# Reading a minibinder interface on a DUF3775 protein

The binder covers a mixed surface of helices and loops on a DUF3775 domain-containing protein from Pseudomonadota, where exposed aromatic rings sit among acidic and polar side chains. It is a 75-residue minibinder that meets this surface mainly with its first two helices. All structures and binding effects here come from computation, so none should be taken as an experimental result.

Target sequence: MITVNLDTISRLMDLARTFHAKEQVVIPQEPNSPSDDWALQALADHDDDEYYAEFESIIDDLEPDQQQEVVALMWLGRGDGTLEEWDDLLKQAGEQWNTRTADYLIAHPFLAEYLREGLDLQGYGEE

Starting binder: SNPGLEIVLAPILKRVRKFFELQAPAPEKFVEAYKSDYIEYLNIIFEKNNVPKEEQEEVISKFLEGFEEIRKLFQ

Predicted starting complex, target first:
């Protein structure tokens, strides 16, 4: 059972999905591109990204125990534990918790997919 | 070598460094799963950008080398 609002998790998934998809299509395949265009594309790192900024703001506004729920949910969806081990996943997320949870989460390229699977396993499937 | 491919590796390895900074000491299970995820992510990038296989092998090799260099800093 999670206490984080499901609409909040859905927004986090959308933001992470968009951030990672944007990175996936920024590699030039043509050598005739201007080099300063490449520099502008490379500077679109997550530190300056509007989707990351909103993602970070949402995570940072959650209480620490709710941030830990999001981390544990990602681990559950990844298969790091079973639903029966949910309390153990939460305990581990609490033991490693720090103020940089947004950075930890977004560093996982399949965060949105794992959050979706974690919600499904917890029984938050759609109707 | 393709400079665009090196540009994509820099932000990826920056996030790998943050992962290790924020989960040190990281259990081996999490580290191996994380590495495997990034290999899959790179393969998606290669497919979306029609990267020739020779370049794919070069990028994977550079990623694995960079990953291991970072992992050693946090052991």

Each variant is built on the running best and compared with it, beginning with the starting binder.

## 1. R15L

Binder R15, in helix 1, forms a salt bridge with target E23 and rests against target A107. The prediction marks R15L as strongly affinity-reducing. No reliable pose emerges, so there are no new contacts to read. Leucine is shorter and uncharged, and the likely problem is that it leaves the target's carboxylate without its partner. R15 stays.

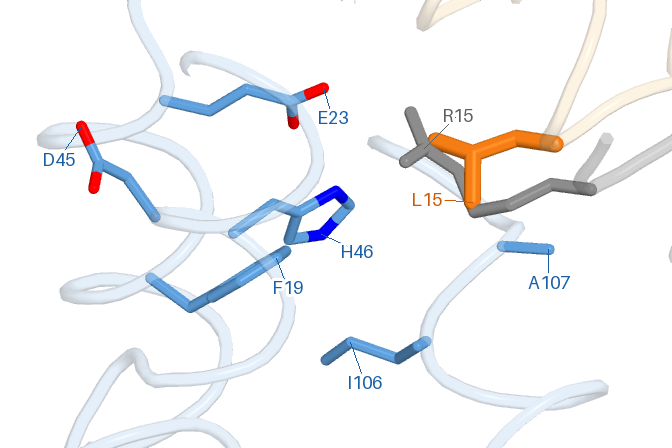
R15L near target F19, E23 and A107, with the old side chain in gray, the new one in orange and target residues in blue. The close-ups each come from a single predicted structure, whose polar contacts are dashed; the text follows the consensus of the predictions, so the two can differ.

## 2. L5A

Binder L5, early in helix 1, has no consistent contact with the target. Predicted binding after L5A is weaker. Alanine makes no steady contact either, and binder N49 loses its hydrogen bond to the backbone of target Q24. The leucine may help hold the binder's own shape, though the contacts cannot establish that. L5 is kept.

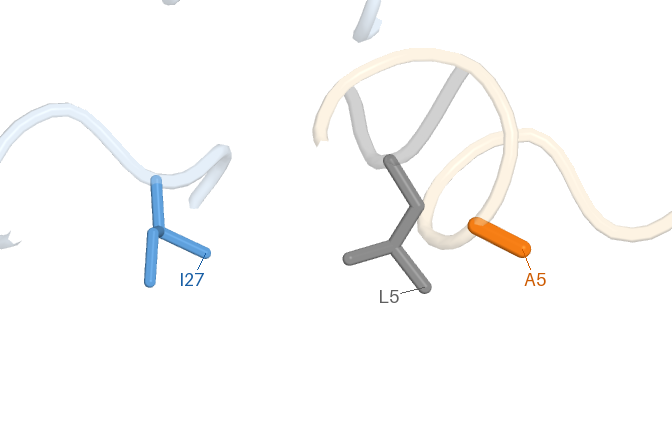
L5A beside target I27.

## 3. Y41D

Binder Y41, in helix 2, hydrogen-bonds to target E23 and the backbone of target H20, while packing against target E23, Q24, P109 and F110. Modelling Y41D suggests much poorer binding to the target. The variant has no dependable pose. Aspartate probably fails to fill the ring's space, and it would bring a negative charge toward target E23. The mutation is dropped.

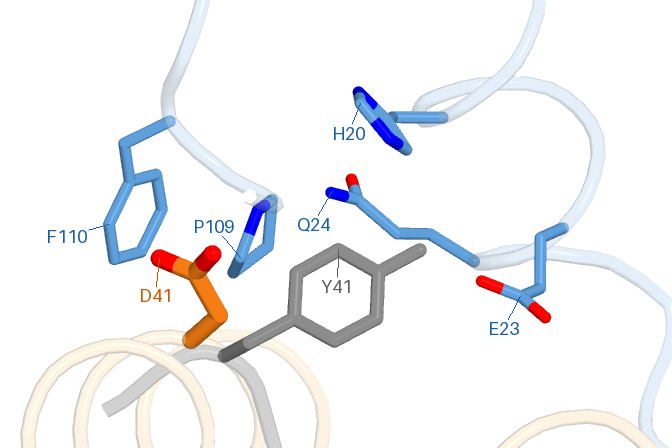
Y41D laid onto the earlier design's pose, with target H20, E23, Q24, P109 and F110.

## 4. N49Y

Binder N49, in helix 2, hydrogen-bonds to the backbone of target Q24. In the N49Y variant, the predicted association with the target is weaker than in the running best. Tyrosine bonds to the backbone of both target Q24 and V25, but binder K48 loses its hydrogen bond to target Q24, and binder K14 its salt bridge to target D47. Accommodating the ring seems to cost more than the extra bond returns, so N49 remains.

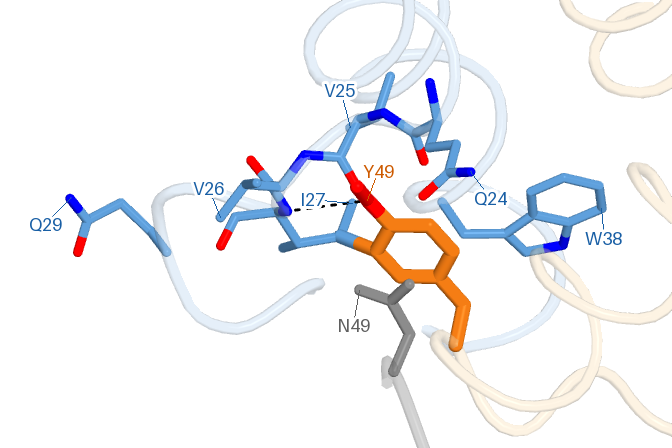
N49Y near target Q24, V25, I27 and W38.

## 5. Y41W

This mutation puts a larger aromatic in place of binder Y41, which bonds to target H20 and E23 and lies against target P109 and F110. The Y41W variant is predicted to lose a great deal of affinity. It yields no trustworthy pose. Aromatic character alone is evidently insufficient: the indole is wider and lacks tyrosine's hydroxyl, and either difference could spoil the fit. Tyrosine stays.

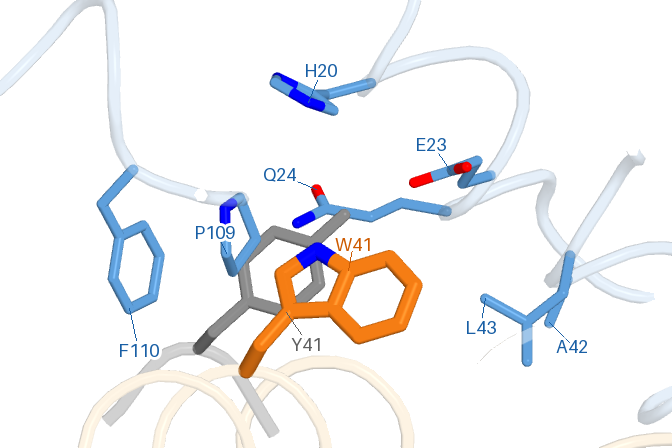
Y41W among target H20, E23, Q24, P109 and F110.

## 6. A33N

Binder A33, in helix 2, only grazes target R78. The model classes A33N as affinity-enhancing. Asparagine lightly brushes both target R78 and D80. A polar amide may suit these charged neighbours better than a methyl group does, but such faint contacts don't really explain the gain. A33N becomes part of the running best.

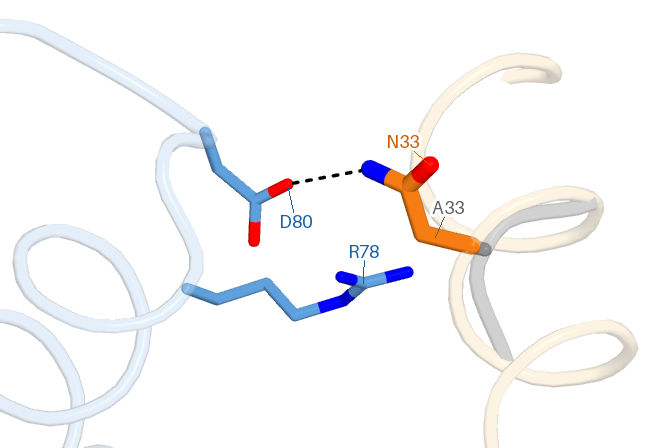
A33N beside target R78 and D80.

## 7. D37E

In the running best, binder D37 in helix 2 forms a salt bridge with target R78, packs against target F110 and Y114, and hydrogen-bonds to that tyrosine. Computed binding after D37E is far weaker. Glutamate holds on to target Y114 but loses R78 and F110, and binder Q23 loses its hydrogen bond to target Q96. New contacts along helix 1, including a salt bridge from binder K18 to target D103, do not compensate. With charge unchanged, the extra methylene probably misplaces the carboxylate. D37 is retained.

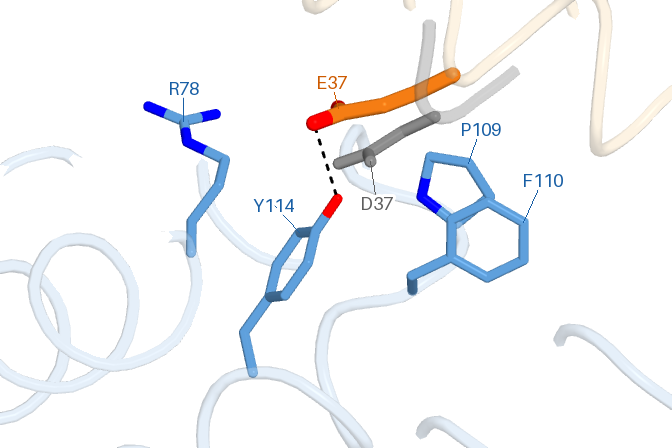
D37E with target R78, P109, F110 and Y114.

## 8. L22Y

Binder L22, at the end of helix 1, sits against target R100, D103 and Y104. Modelling L22Y points to better binding to the target. Tyrosine spreads across target Q96, N98, R100, T101 and Y104 and hydrogen-bonds to T101. Nearby, binder K18 packs against target D103 and no longer sits close to the like charge of target R100. A broad ring with a polar tip seems well matched to this largely polar patch. L22Y is carried forward alongside A33N.

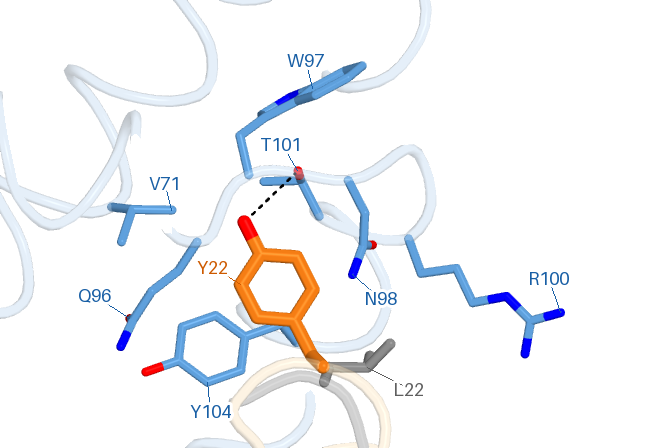
L22Y among target Q96, N98, R100, T101 and Y104.

## 9. Y41M

Here a flexible, nonpolar side chain replaces binder Y41, with its hydrogen bonds to target H20 and E23 and its packing on target Q24, P109 and F110. In the Y41M variant, the modelled hold on the target is weaker than in the running best. Methionine just skims target P109 and F110, and binder I45 and N49 both lose their contacts with target Q24. Taken with aspartate and tryptophan, this suggests the site needs tyrosine's shape and hydrogen bonding together. Y41 stays.

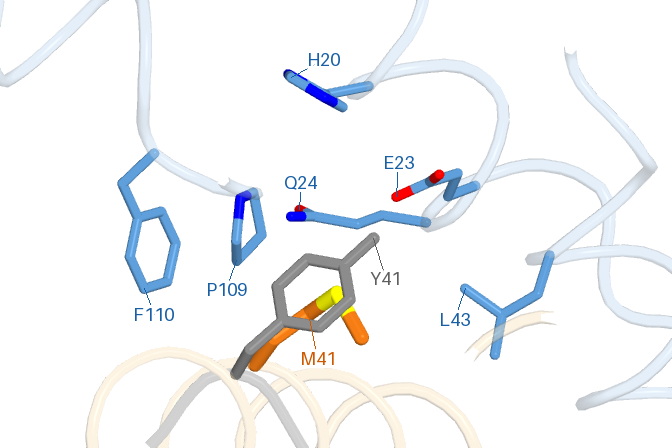
Y41M with target H20, E23, Q24, P109 and F110.

## 10. Y22N

Binder Y22 covers target Q96, N98, R100, T101 and Y104, with a hydrogen bond to T101. The Y22N variant is expected to lose affinity by a wide margin. Asparagine hydrogen-bonds to target N98 but packs only against target Y104. Since leucine also trails tyrosine here, the site appears to reward broad coverage, which a small polar group cannot supply even with a hydrogen bond. Y22 is kept.

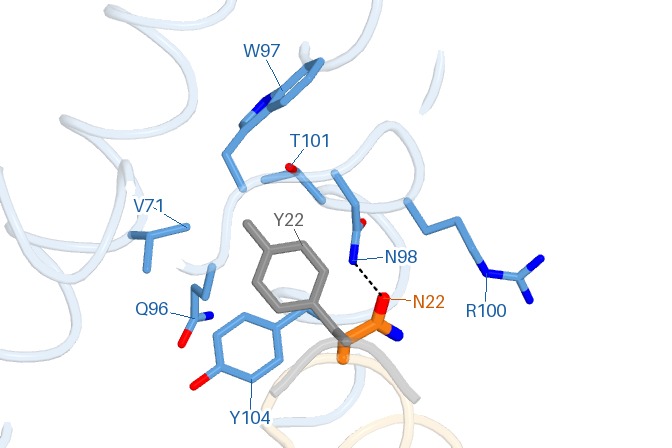
Y22N near target Q96, N98, R100, T101 and Y104.

## 11. N2M

Binder N2 lies in the N-terminal loop, with no persistent target contact. The prediction labels N2M affinity-neutral. Methionine finds no lasting partner either, so its added hydrophobic surface presumably goes unused. The running best is unchanged.

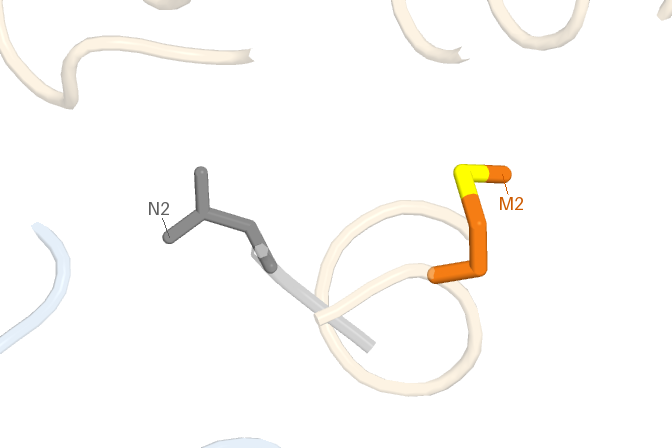
N2M with the old binder laid onto the new pose and no target residue close enough to be drawn.

## 12. N49F

Binder N49 uses its amide to hydrogen-bond with the backbone of target Q24. Binding after N49F is predicted to be weaker. Phenylalanine packs against target W38 instead, while binder K48 loses its bond to target Q24, and binder Y41 loses its bond to the H20 backbone and its packing on E23 of the target. Both aromatics tried here disturb neighbouring contacts, which argues for a compact polar residue. N49 stays.

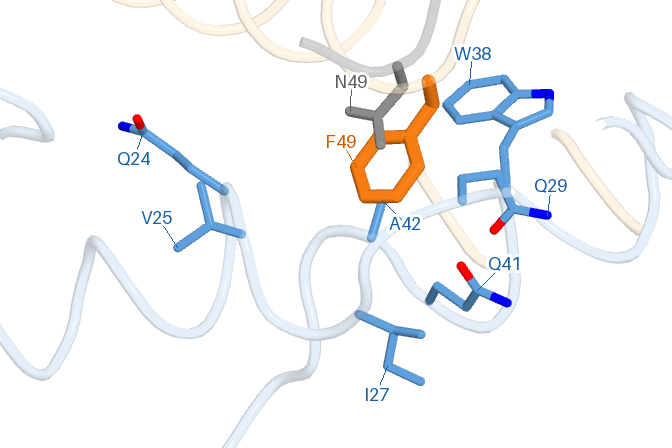
N49F near target Q24, V25, I27 and W38.

## 13. E40S

Binder E40, in helix 2, leans on target F110. Modelling E40S suggests essentially unchanged binding to the target. Serine touches the same ring, so this contact apparently needs neither glutamate's charge nor its length. The mutation is not adopted.

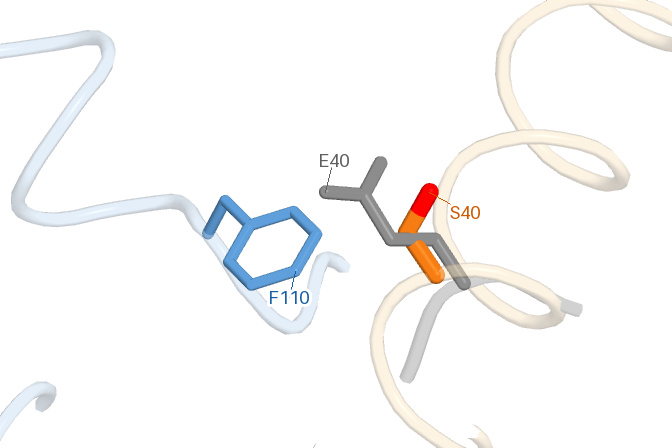
E40S beside target F110.

## 14. I7M

Binder I7, in helix 1, touches target W38 and A42 in the starting design but has no stable contact in the running best. In the I7M variant, the predicted grip on the target is about as strong as in the running best. Methionine grazes target A42, and binder P11 loses its packing against target L43. Exchanging one hydrophobic residue for another seems to matter little at this edge, and I7 remains.

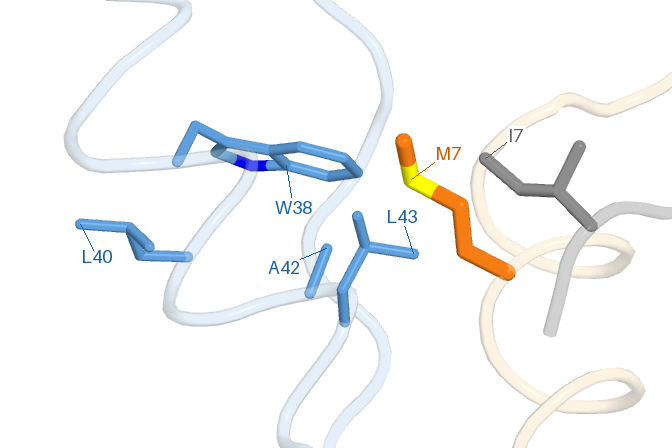
I7M near target W38, L40, A42 and L43.

## 15. F19Y

Binder F19, in helix 1, packs against target Y104 and H108. The F19Y variant is computed to keep about the same affinity. Tyrosine meets the same residues without adding a hydrogen bond, and binder F30 picks up a contact with target Q92. The shared ring probably does the work at this position. F19 is left in place.

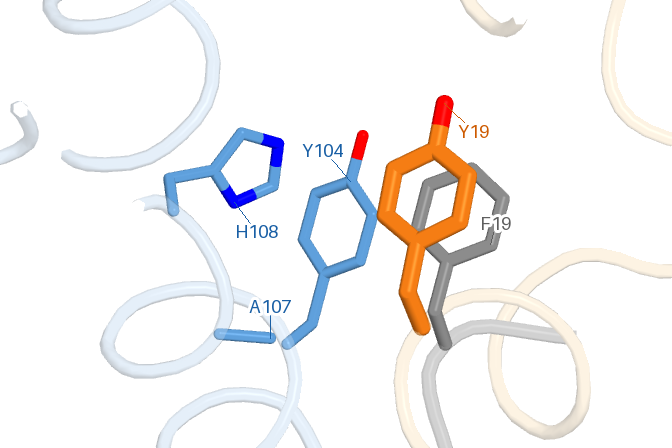
F19Y with target Y104, A107 and H108.

## 16. P11H

Binder P11 sits within helix 1 and rests on target L43. The model marks P11H as affinity-enhancing. Histidine packs against target H46 and D47 and hydrogen-bonds to D47. The binder's N-terminus also engages: its N2 bonds to the backbone of target P28, its P3 meets target P31, and its L5 meets target I27.

The gain could come from giving the target's aspartate a hydrogen-bond donor, from removing a helix-disrupting proline, or from both. This variant cannot separate those effects. P11H joins the running best.

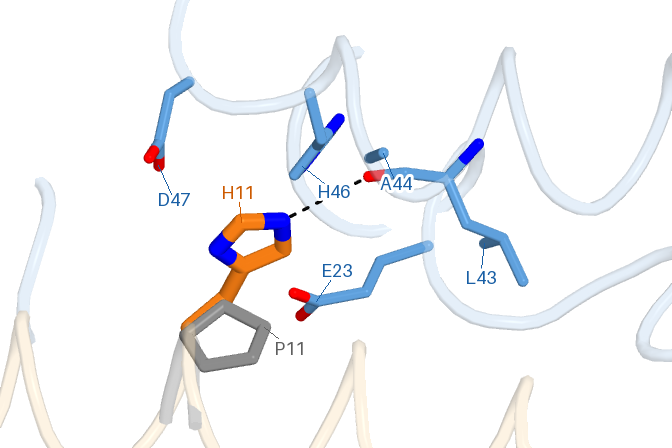
P11H near target L43, H46 and D47.

## 17. G4I

Binder G4, near the start of helix 1, makes only glancing contact with target I27, L40 and L43. Predicted binding after G4I is about the same. Isoleucine packs against target P28, but binder N2 loses its hydrogen bonds to target P28 and Q29, and binder P3 comes away from target P31. It looks like an even trade, and G4 stays.

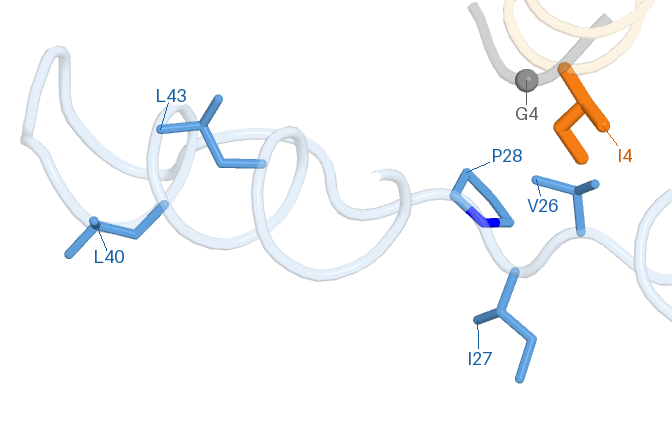
G4I among target I27, P28, L40 and L43.

## 18. N33K

Binder N33 now just brushes target D80. Modelling N33K indicates little change in binding to the target. Lysine lies against target R78 and forms no salt bridge with D80. Both asparagine and lysine seem acceptable, so the earlier gain over alanine probably does not depend on the amide specifically. N33 is kept.

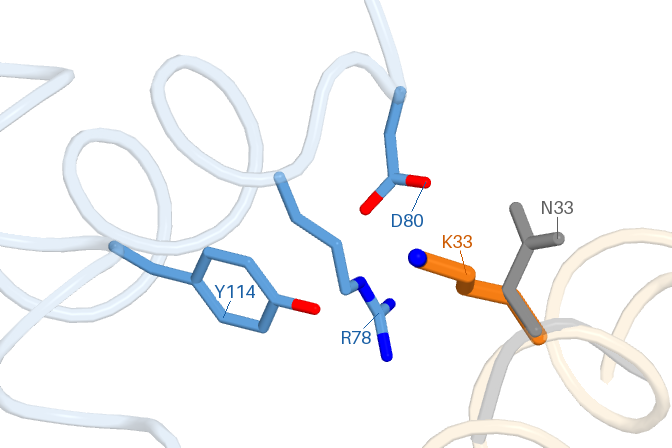
N33K with target R78, D80 and Y114.

## 19. N2T

In the running best, binder N2 hydrogen-bonds to target Q29 and the backbone of target P28. In the N2T variant, the modelled association is about as strong as in the running best. Threonine only skims target V26, and binder P3, L5 and V8 lose packing contacts. Meanwhile binder K18 gains a salt bridge to target D47, and binder N49 meets target V26. These changes may offset each other, or the N-terminal contacts may simply contribute little. N2 remains.

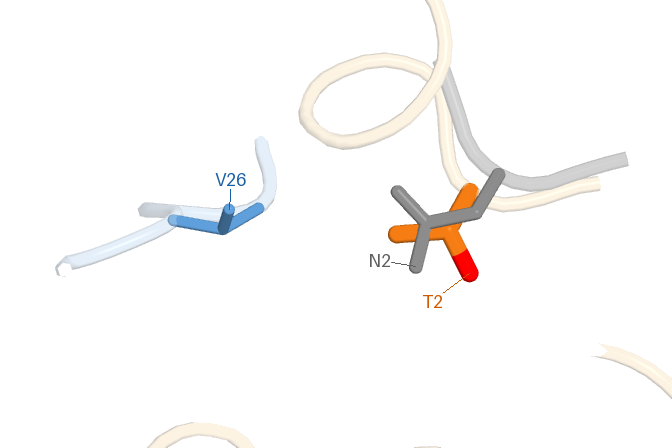
N2T beside target V26, with the old binder laid onto the new pose.

## What this target wants from a binder

The overall best is P11H/L22Y/A33N. It is predicted to bind far better than the starting design, and its interface is modelled with confidence.

Final binder: SNPGLEIVLAHILKRVRKFFEYQAPAPEKFVENYKSDYIEYLNIIFEKNNVPKEEQEEVISKFLEGFEEIRKLFQ

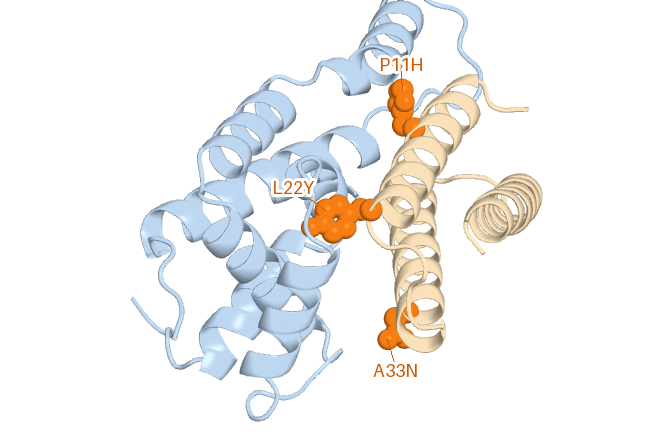
The whole final complex, with the target in pale blue, the binder in pale orange and the side chains of P11H/L22Y/A33N as orange spheres.

The predictions favor keeping three binder residues from the original interface. R15 supplies a long, positive side chain for target E23. Y41 combines hydrogen bonds to target H20 and E23 with ring packing against target P109 and F110. D37 places a short acid beside target F110 and Y114.

They also favor a tyrosine at binder position 22, covering the target patch from Q96 to Y104, and histidine over proline at position 11, facing target H46 and D47. Asparagine or lysine suits binder position 33, although the reason is unclear. Position 49 does best with its compact amide against the target backbone, and either phenylalanine or tyrosine serves at position 19. Binder F30, Y34 and Y38 also line the modelled interface, but no variant tests them.

Binder positions 2, 4, 7 and 40 tolerate the substitutions tried, with no predicted gain. The predictions argue against leucine at 15, any of the tested replacements for Y41, a longer acid at 37, a small side chain at 22 and aromatic bulk at 49. They also disfavor trimming binder L5 to alanine, so a residue with no steady target contact is not necessarily free to change.